Mutations at the interface between a minibinder and SecB

The target was the protein-export chaperone SecB from Myroides odoratimimus.

Target sequence: MEQKENKARLQFENFVVPEFYAQKIVDDSGFENIFDLEPRAVISRKEKQFHISIAIELVDLDSGIKINMLGIGVFSYDVGNEEELLSYMGLNGPAIVFPYLRSFISTYTANSGLNTVTIPTLNLSMFKQSIIENIIDLDNE

Starting 63-residue minibinder: MTEKINGYDAKVVPWEFRSGRKIYLYTYIDDDGVWWYWLRVEDEDGDVTEYPIYDSNPSRRRR

The predicted pose of the binder on its target:
């Protein structure tokens, strides 16, 4: 009992950034501040793994920078309870991945000779329902 | 929705941004249990870039 209960039921395995594009804005004519972020979940129950993919588009006129980024958090899990698994994908996973995405952007801007841009703290629970309703299942047709 | 990539039925994860930029992440699991991603990016000008990527499963990428 204790060995099973002490074992982490959700493991964060890795964070990868398949796409990152940044552009300096010299003339901000016609630009507006943008913060557009959408998390998605992809699962394979056969592999007991899900991925939280977060895509962001950010335009910060004060810093003069435009950023597009896709970050993917890789998770393994060991639960049979569907309600708990949905909470992992809709809440725990996004909450773990978002700080990595935030830190990546802060580090890039701090090292780029510009003012540091840090995306704001978000109420990530606002995404839970959308994530759960739109889960991509790799094992199903 | 699915699309055939390297003989596998890949599932599509789409994003569309206010700028008009679109990202399509195609994903499938191969016969060895390796997650693959194929990324399609359509920028604001309509230019398209596609390239394969794969999941960072360490036991399968490096020995």
């Amino acid at each position: 009992m204790e060995q099973k209960e002490n074992k982490a039921r959700l493991q964060f395995e890795n964070f990868v950034v398949p796409e990152f594009y940044a552009q300096k804005i010299v003339d901000d004519s016609g630009f507006e501040n943008i913060f557009d972020l959408e998390p998605r979940a992809v699962i394979s129950r056969k592999e007991k793994q899900f991925h939280i993919s977060i895509a962001i588009e950010l335009v910060d006129l004060d810093s003069g920078i435009k950023i597009n980024m896709l970050g993917i958090g890789v998770f393994s899990y060991d639960v049979g309870n569907e309600e708990e698994l949905l909470s992992y994908m809709g809440l725990n996973g996004p909450a773990i991945v978002f700080p990595y995405l935030r830190s990546f952007i802060s580090t890039y801007t701090a090292n780029s000779g510009l003012n540091t841009v840090t995306i704001p703290t978000l109420n990530l629970s606002m995404f839970k329902q959308s994530i759960i309703e739109n889960i991509i299942d790799l094992d199903n047709e | 929705m699915t699309e055939k990539i390297n003989g596998y039925d890949a599932k599509v994860v789409p994003w569309e941004f206010r700028s008009g930029r679109k990202i399509y992440l195609y994903t499938y699991i191969d016969d060895d249990g390796v997650w693959w991603y194929w990324l399609r990016v359509e920028d604001e000008d309509g230019d398209v870039t596609e390239y394969p990527i794969y999941d960072s499963n360490p036991s399968r990428r490096r020995r």

All structures and effects on binding were computed predictions, not measurements.

The first variant was V13E+P14W+W35H. Binder V13 had rested against target R40 and I136, the P14 backbone had hydrogen-bonded to R40, and W35 had covered a patch including V42, Q49 and H51. The predicted binding outlook was strongly negative. The binder adopted a different pose, with E13 and W14 unengaged and H35 beside target Y21 and N68. Disturbing two neighboring patches together may have dislodged it.

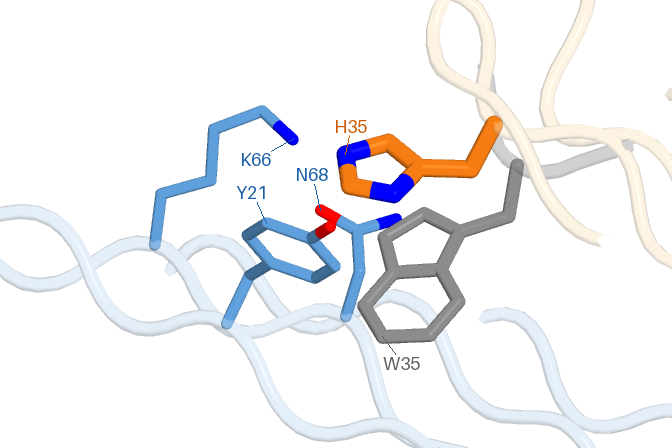
W35H near target Y21, K66 and N68 (blue), with the old binder laid onto the new pose, the old side chain gray and the new one orange. Throughout, dashed lines are the polar contacts of just the one model drawn; the text follows the consensus of the predictions, so the two can differ.

Next, K11H+Y37H+Y51H was made in the starting design. Binder K11 had hydrogen-bonded to the target backbone at D137 and N140, Y37 had bonded to target H51, and Y51 had grazed target P18 and E19. The modelled complex appeared less stable. Those hydrogen bonds disappeared, perhaps because histidine lacked the reach, although binder H11 still lay against target I136 and L138.

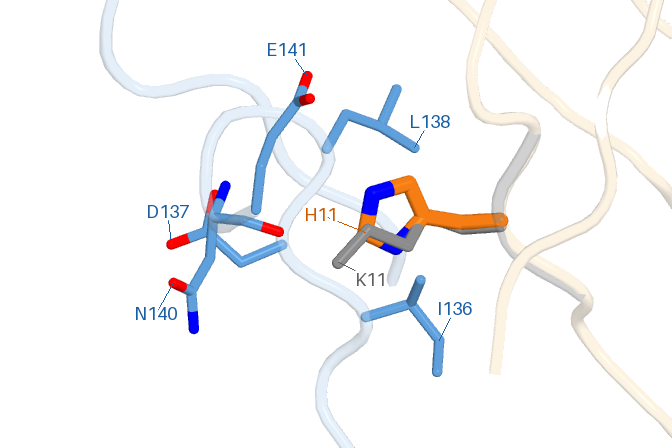
K11H beside target I136, D137, L138 and N140.

S56L replaced a binder loop serine that had hydrogen-bonded to target N14 and touched V16. The model indicated a stronger interface, and this became the best design so far. Leucine bonded to N14 through its backbone and reached target V16, I72 and V74. Covering these hydrophobic strand residues probably supplied the gain.

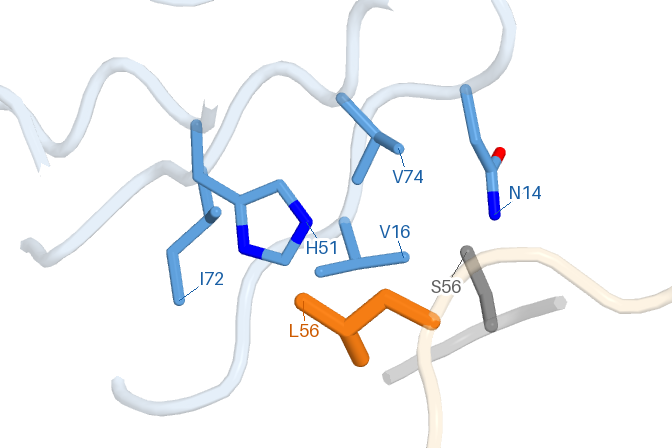
S56L among target N14, V16, I72 and V74.

M1R+R18P+D47N was added on top. Of these binder residues, only loop residue R18 had made steady contact, through a backbone hydrogen bond to target D36. Predicted affinity increased, and all three mutations were kept. Proline lost that bond but nestled against target I34 and D36, while binder S59 and R60 gained hydrogen bonds to target E13 and E47. Proline may also have stiffened the loop, but its contribution was not isolated.

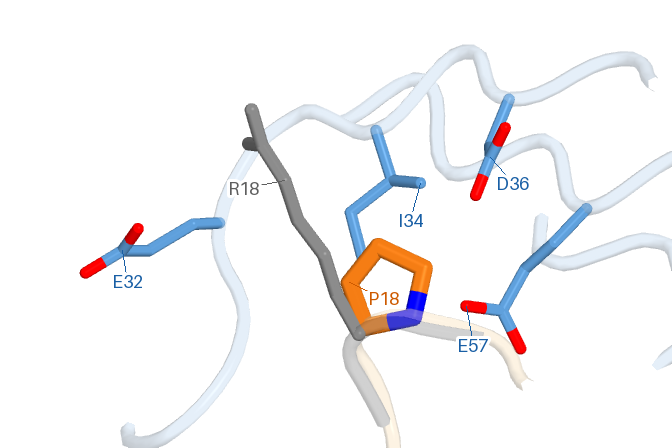
R18P beside target I34 and D36.

W15F+F17Y+W35L altered three aromatic binder strand residues. W15 had spanned target E38, R40, S53, A55 and L70, F17 had covered D36 and A55 through E57, and W35 had occupied the Q49 patch. The computed effect was strongly unfavorable. The pose shifted: F15 lost steady contact, Y17 moved to target E47 and Q49, and L35 to target E19. Too many anchoring residues may have changed together.

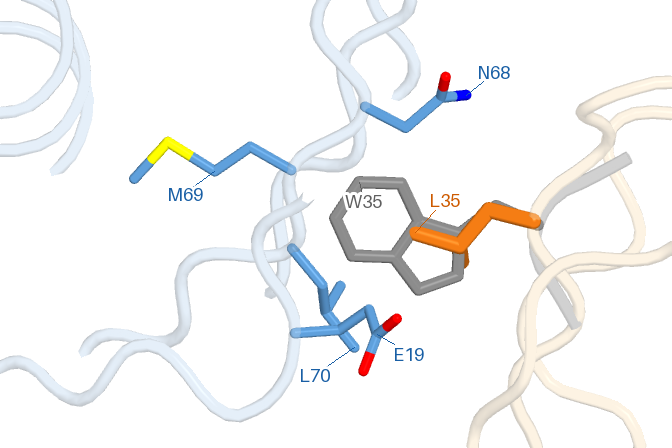
W35L near target E19, N68 and L70, with the old binder laid onto the new pose.

T27V removed the hydroxyl from a binder strand residue that had only brushed target V42 and L138. It was predicted to lower binding. Valine sat more closely against both, but binder loop residues P58, S59 and R60 lost contacts. The local packing did not explain the decline.

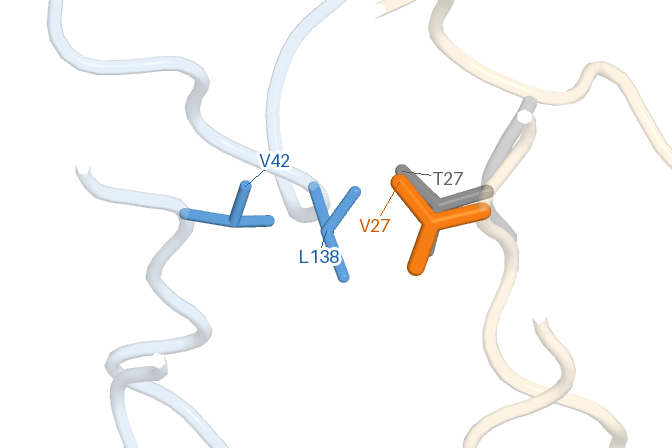
T27V beside target V42 and L138.

In Y28E+L39R+N57G, binder Y28 had skimmed target L138, L39 had leaned on target P18, and N57 had touched target E13, Q49 and V74. The predicted outlook was much poorer, and the binder could not be placed reliably. Two new charges on its strands and a more flexible loop might have disturbed either fold or interface.

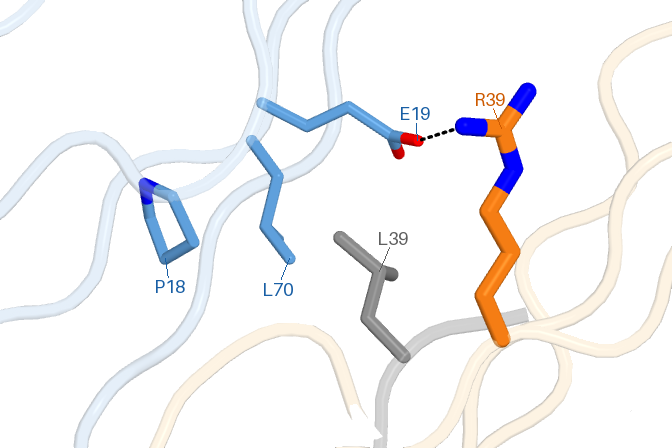
L39R with target P18, E19 and L70.

I23W+W35H+L39V changed binder W35 again, along with I23, which had grazed target L70, and L39, which had rested on target P18. The modelled complex appeared far less stable than the best design so far. W23 spread across target E19, A55 and N68 through L70, but H35 lost target V42 and L138, and binder R21 lost its salt bridge to E19. The added bulk may have displaced useful contacts.

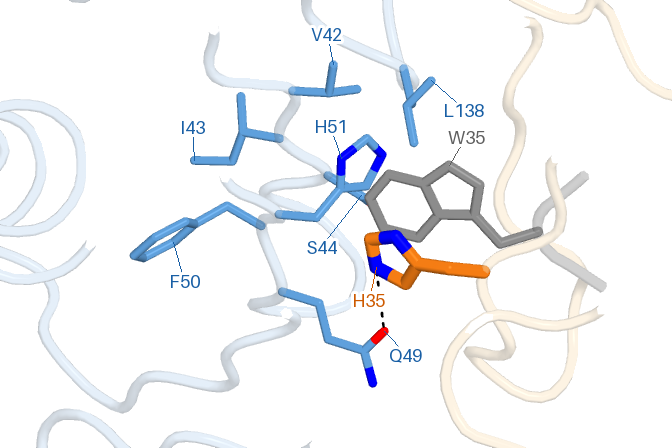
W35H near target V42, Q49, H51 and L138.

D9T exchanged a binder strand aspartate that had no lasting contact with the target. The model left the interface about as strong, and the mutation was not kept. Threonine found no partner either, which probably explained the indifference.

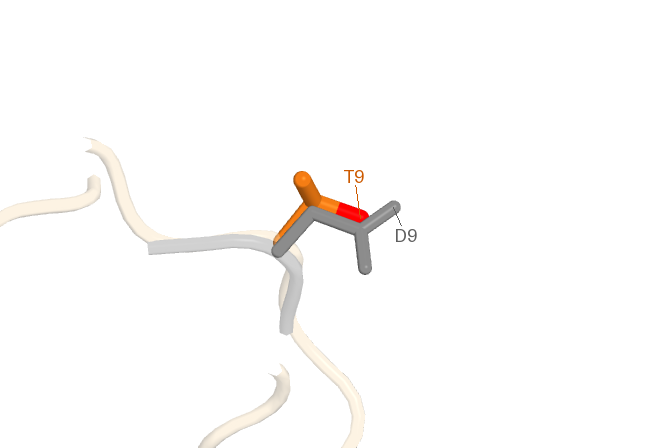
D9T, with no target residue close enough to be drawn.

K11H+P14Q+S59R replaced three hydrogen-bonding binder residues: K11 had bonded to target D137 and N140, P14 to R40, and S59 to E13. Predicted affinity was roughly maintained, and the variant was set aside. The bonds from positions 11 and 14 vanished, while R59 formed a salt bridge with target E13, possibly offsetting those losses.

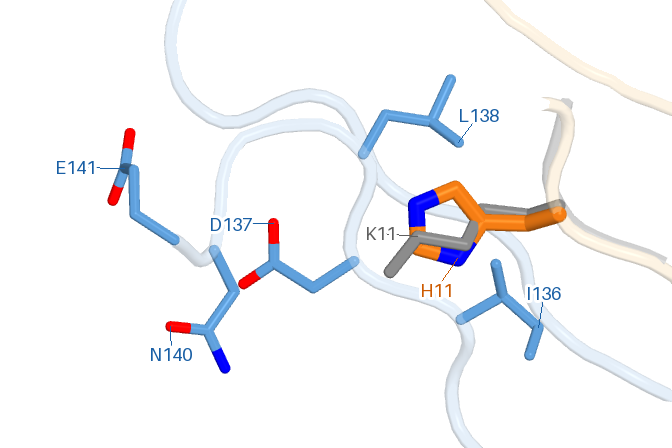
K11H near target I136, D137, L138 and N140.

K11A+W15F+W35F shortened the binder lysine lying on target I136 and L138 and shrank the tryptophans at the target's R40 and Q49 patches. The computed effect was highly unfavorable. Both phenylalanines stayed on their patches, but F15 could not donate tryptophan's hydrogen bond to the target E38 backbone, and A11 scarcely reached the target. Aromatic packing alone was apparently insufficient in this combination.

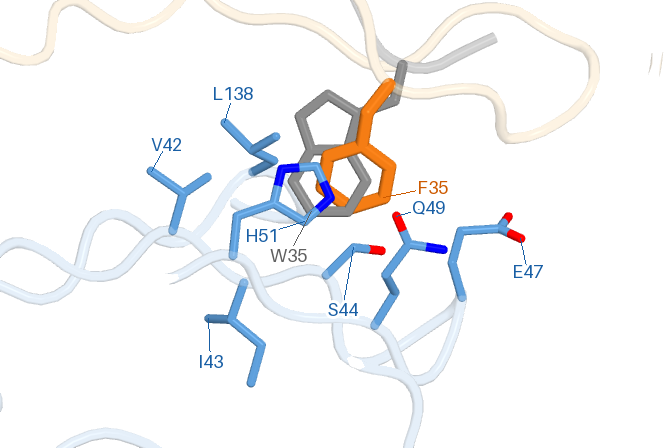
W35F beside target S44, Q49, H51 and L138.

In F17L+T27Q+S59T, binder F17 had covered the target surface around A55, T27 had brushed target V42 and L138, and S59 had bonded to target E13. These mutations were predicted to lower binding sharply. No dependable pose emerged, so the contacts offered no explanation, though losing the flat ring at position 17 was one possibility.

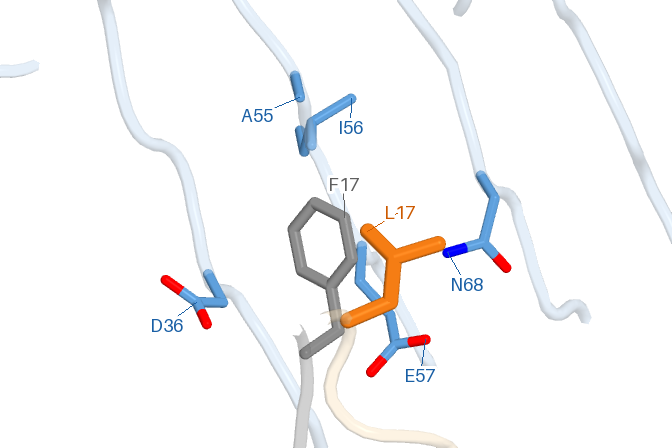
F17L near target D36, A55, I56 and E57, with the variant laid onto the earlier design's pose.

D9T+Y28W+W35L involved the binder's unengaged D9, its Y28 at the edge of target L138, and its W35 on the Q49 patch. The predicted outlook was positive, and all three were carried forward. T9 touched target E141, W28 remained peripheral, and L35 kept target Q49 and H51. Binder T27 now packed against target V42 and hydrogen-bonded to H51, while binder Y37 lost its bond to that histidine. The smaller leucine may have permitted this rearrangement; in this combination, at least, W35 was dispensable.

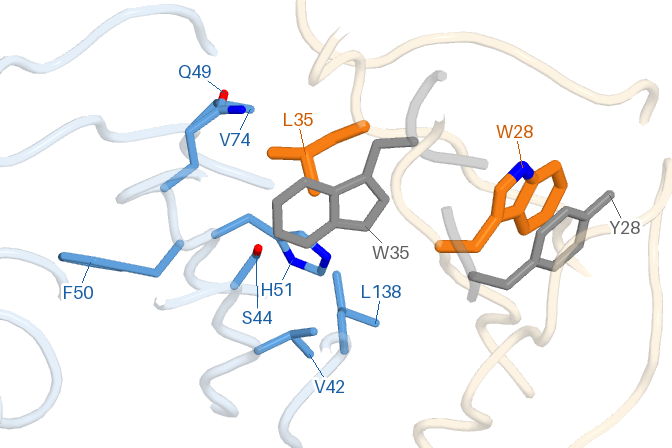
W35L and Y28W near target V42, Q49, H51 and L138.

T27S then removed a methyl group from the binder threonine contacting target V42 and H51. The modelled complex appeared much less stable. Serine touched target L138 instead and lost the H51 hydrogen bond despite retaining a hydroxyl. Together with the earlier valine result, this suggested that the site favored both groups, the methyl perhaps holding the hydroxyl in position.

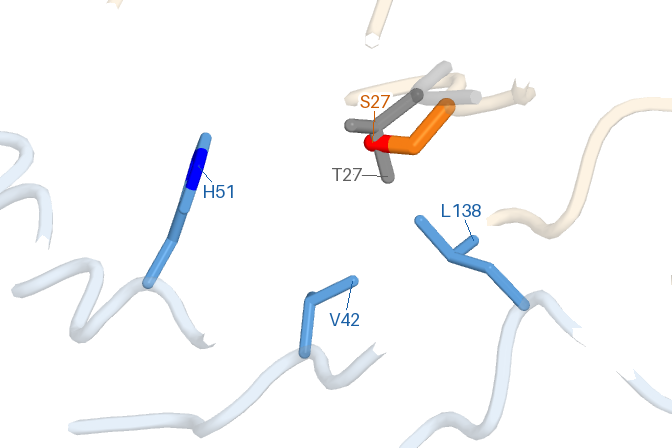
T27S among target V42, H51 and L138.

In G33H+V41N+Y51N, the binder's G33 backbone had bonded to target Q49, while V41 and Y51 had lain against target E19. The model indicated a far weaker interface. The new residues hydrogen-bonded to target E47, E19 and the P18 backbone, respectively, but the Q49 bond and the packing on E19 were lost. Polar groups must shed water to pair, so the new bonds may have repaid little.

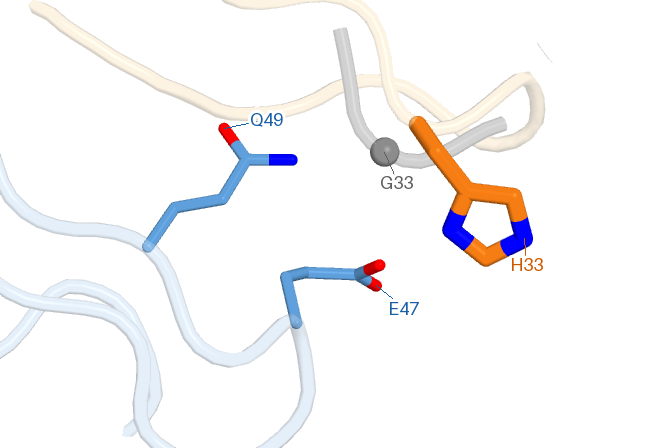
G33H beside target E47 and Q49.

In V12F+W15M+S19K, binder V12 had grazed target I136, W15 had stretched from target E38 to L70, and S19 had hydrogen-bonded to target E57. Predicted affinity decreased relative to the best design so far. F12 stayed marginal, M15 retained only L70, and K19 traded E57 for a salt bridge with target E32. That ion pair probably could not replace the lost ring packing and hydrogen bonds.

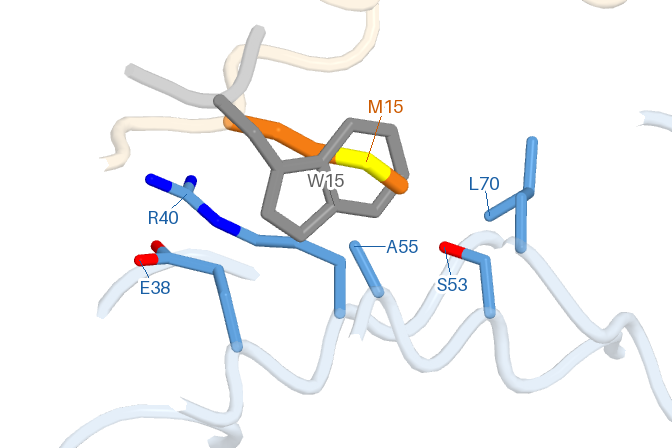
W15M near target E38, R40, S53, A55 and L70.

The best design overall carried M1R+D9T+R18P+Y28W+W35L+D47N+S56L. It had a confidently modelled interface and was predicted to bind far better than the start.

Final sequence: RTEKINGYTAKVVPWEFPSGRKIYLYTWIDDDGVLWYWLRVEDEDGNVTEYPIYDLNPSRRRR

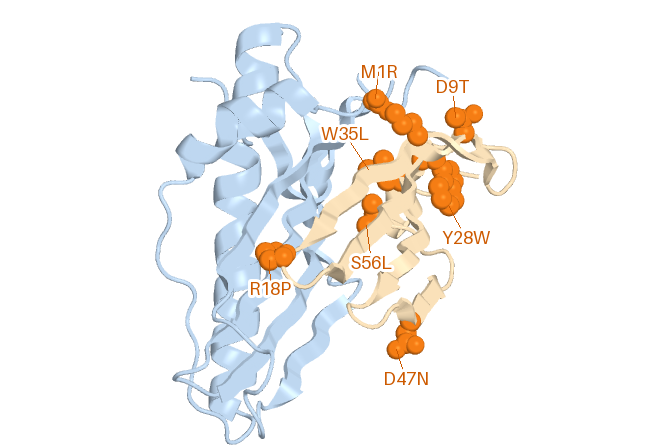
The final complex, with the target pale blue, the binder pale orange and side chains differing from the start as orange spheres.

Against SecB, the predictions favored hydrophobic coverage of the target's strands, supported by well-placed hydrogen bonds. Single mutations gave the clearest evidence: leucine at binder position 56 for target I72 and V74, and threonine at 27 for target V42 and H51. Combined mutations suggested keeping tryptophan at 15 for target E38 and R40, phenylalanine at 17 near target A55, proline at 18 against target I34, serine at 19 for target E57, and L39, V41 and Y51 around target P18 and E19. Binder position 35 accepted tryptophan or, alongside T9 and W28, leucine. The predictions disfavored changing several aromatic anchors together, placing charges at hydrophobic strand positions, and trading established packing for new polar contacts.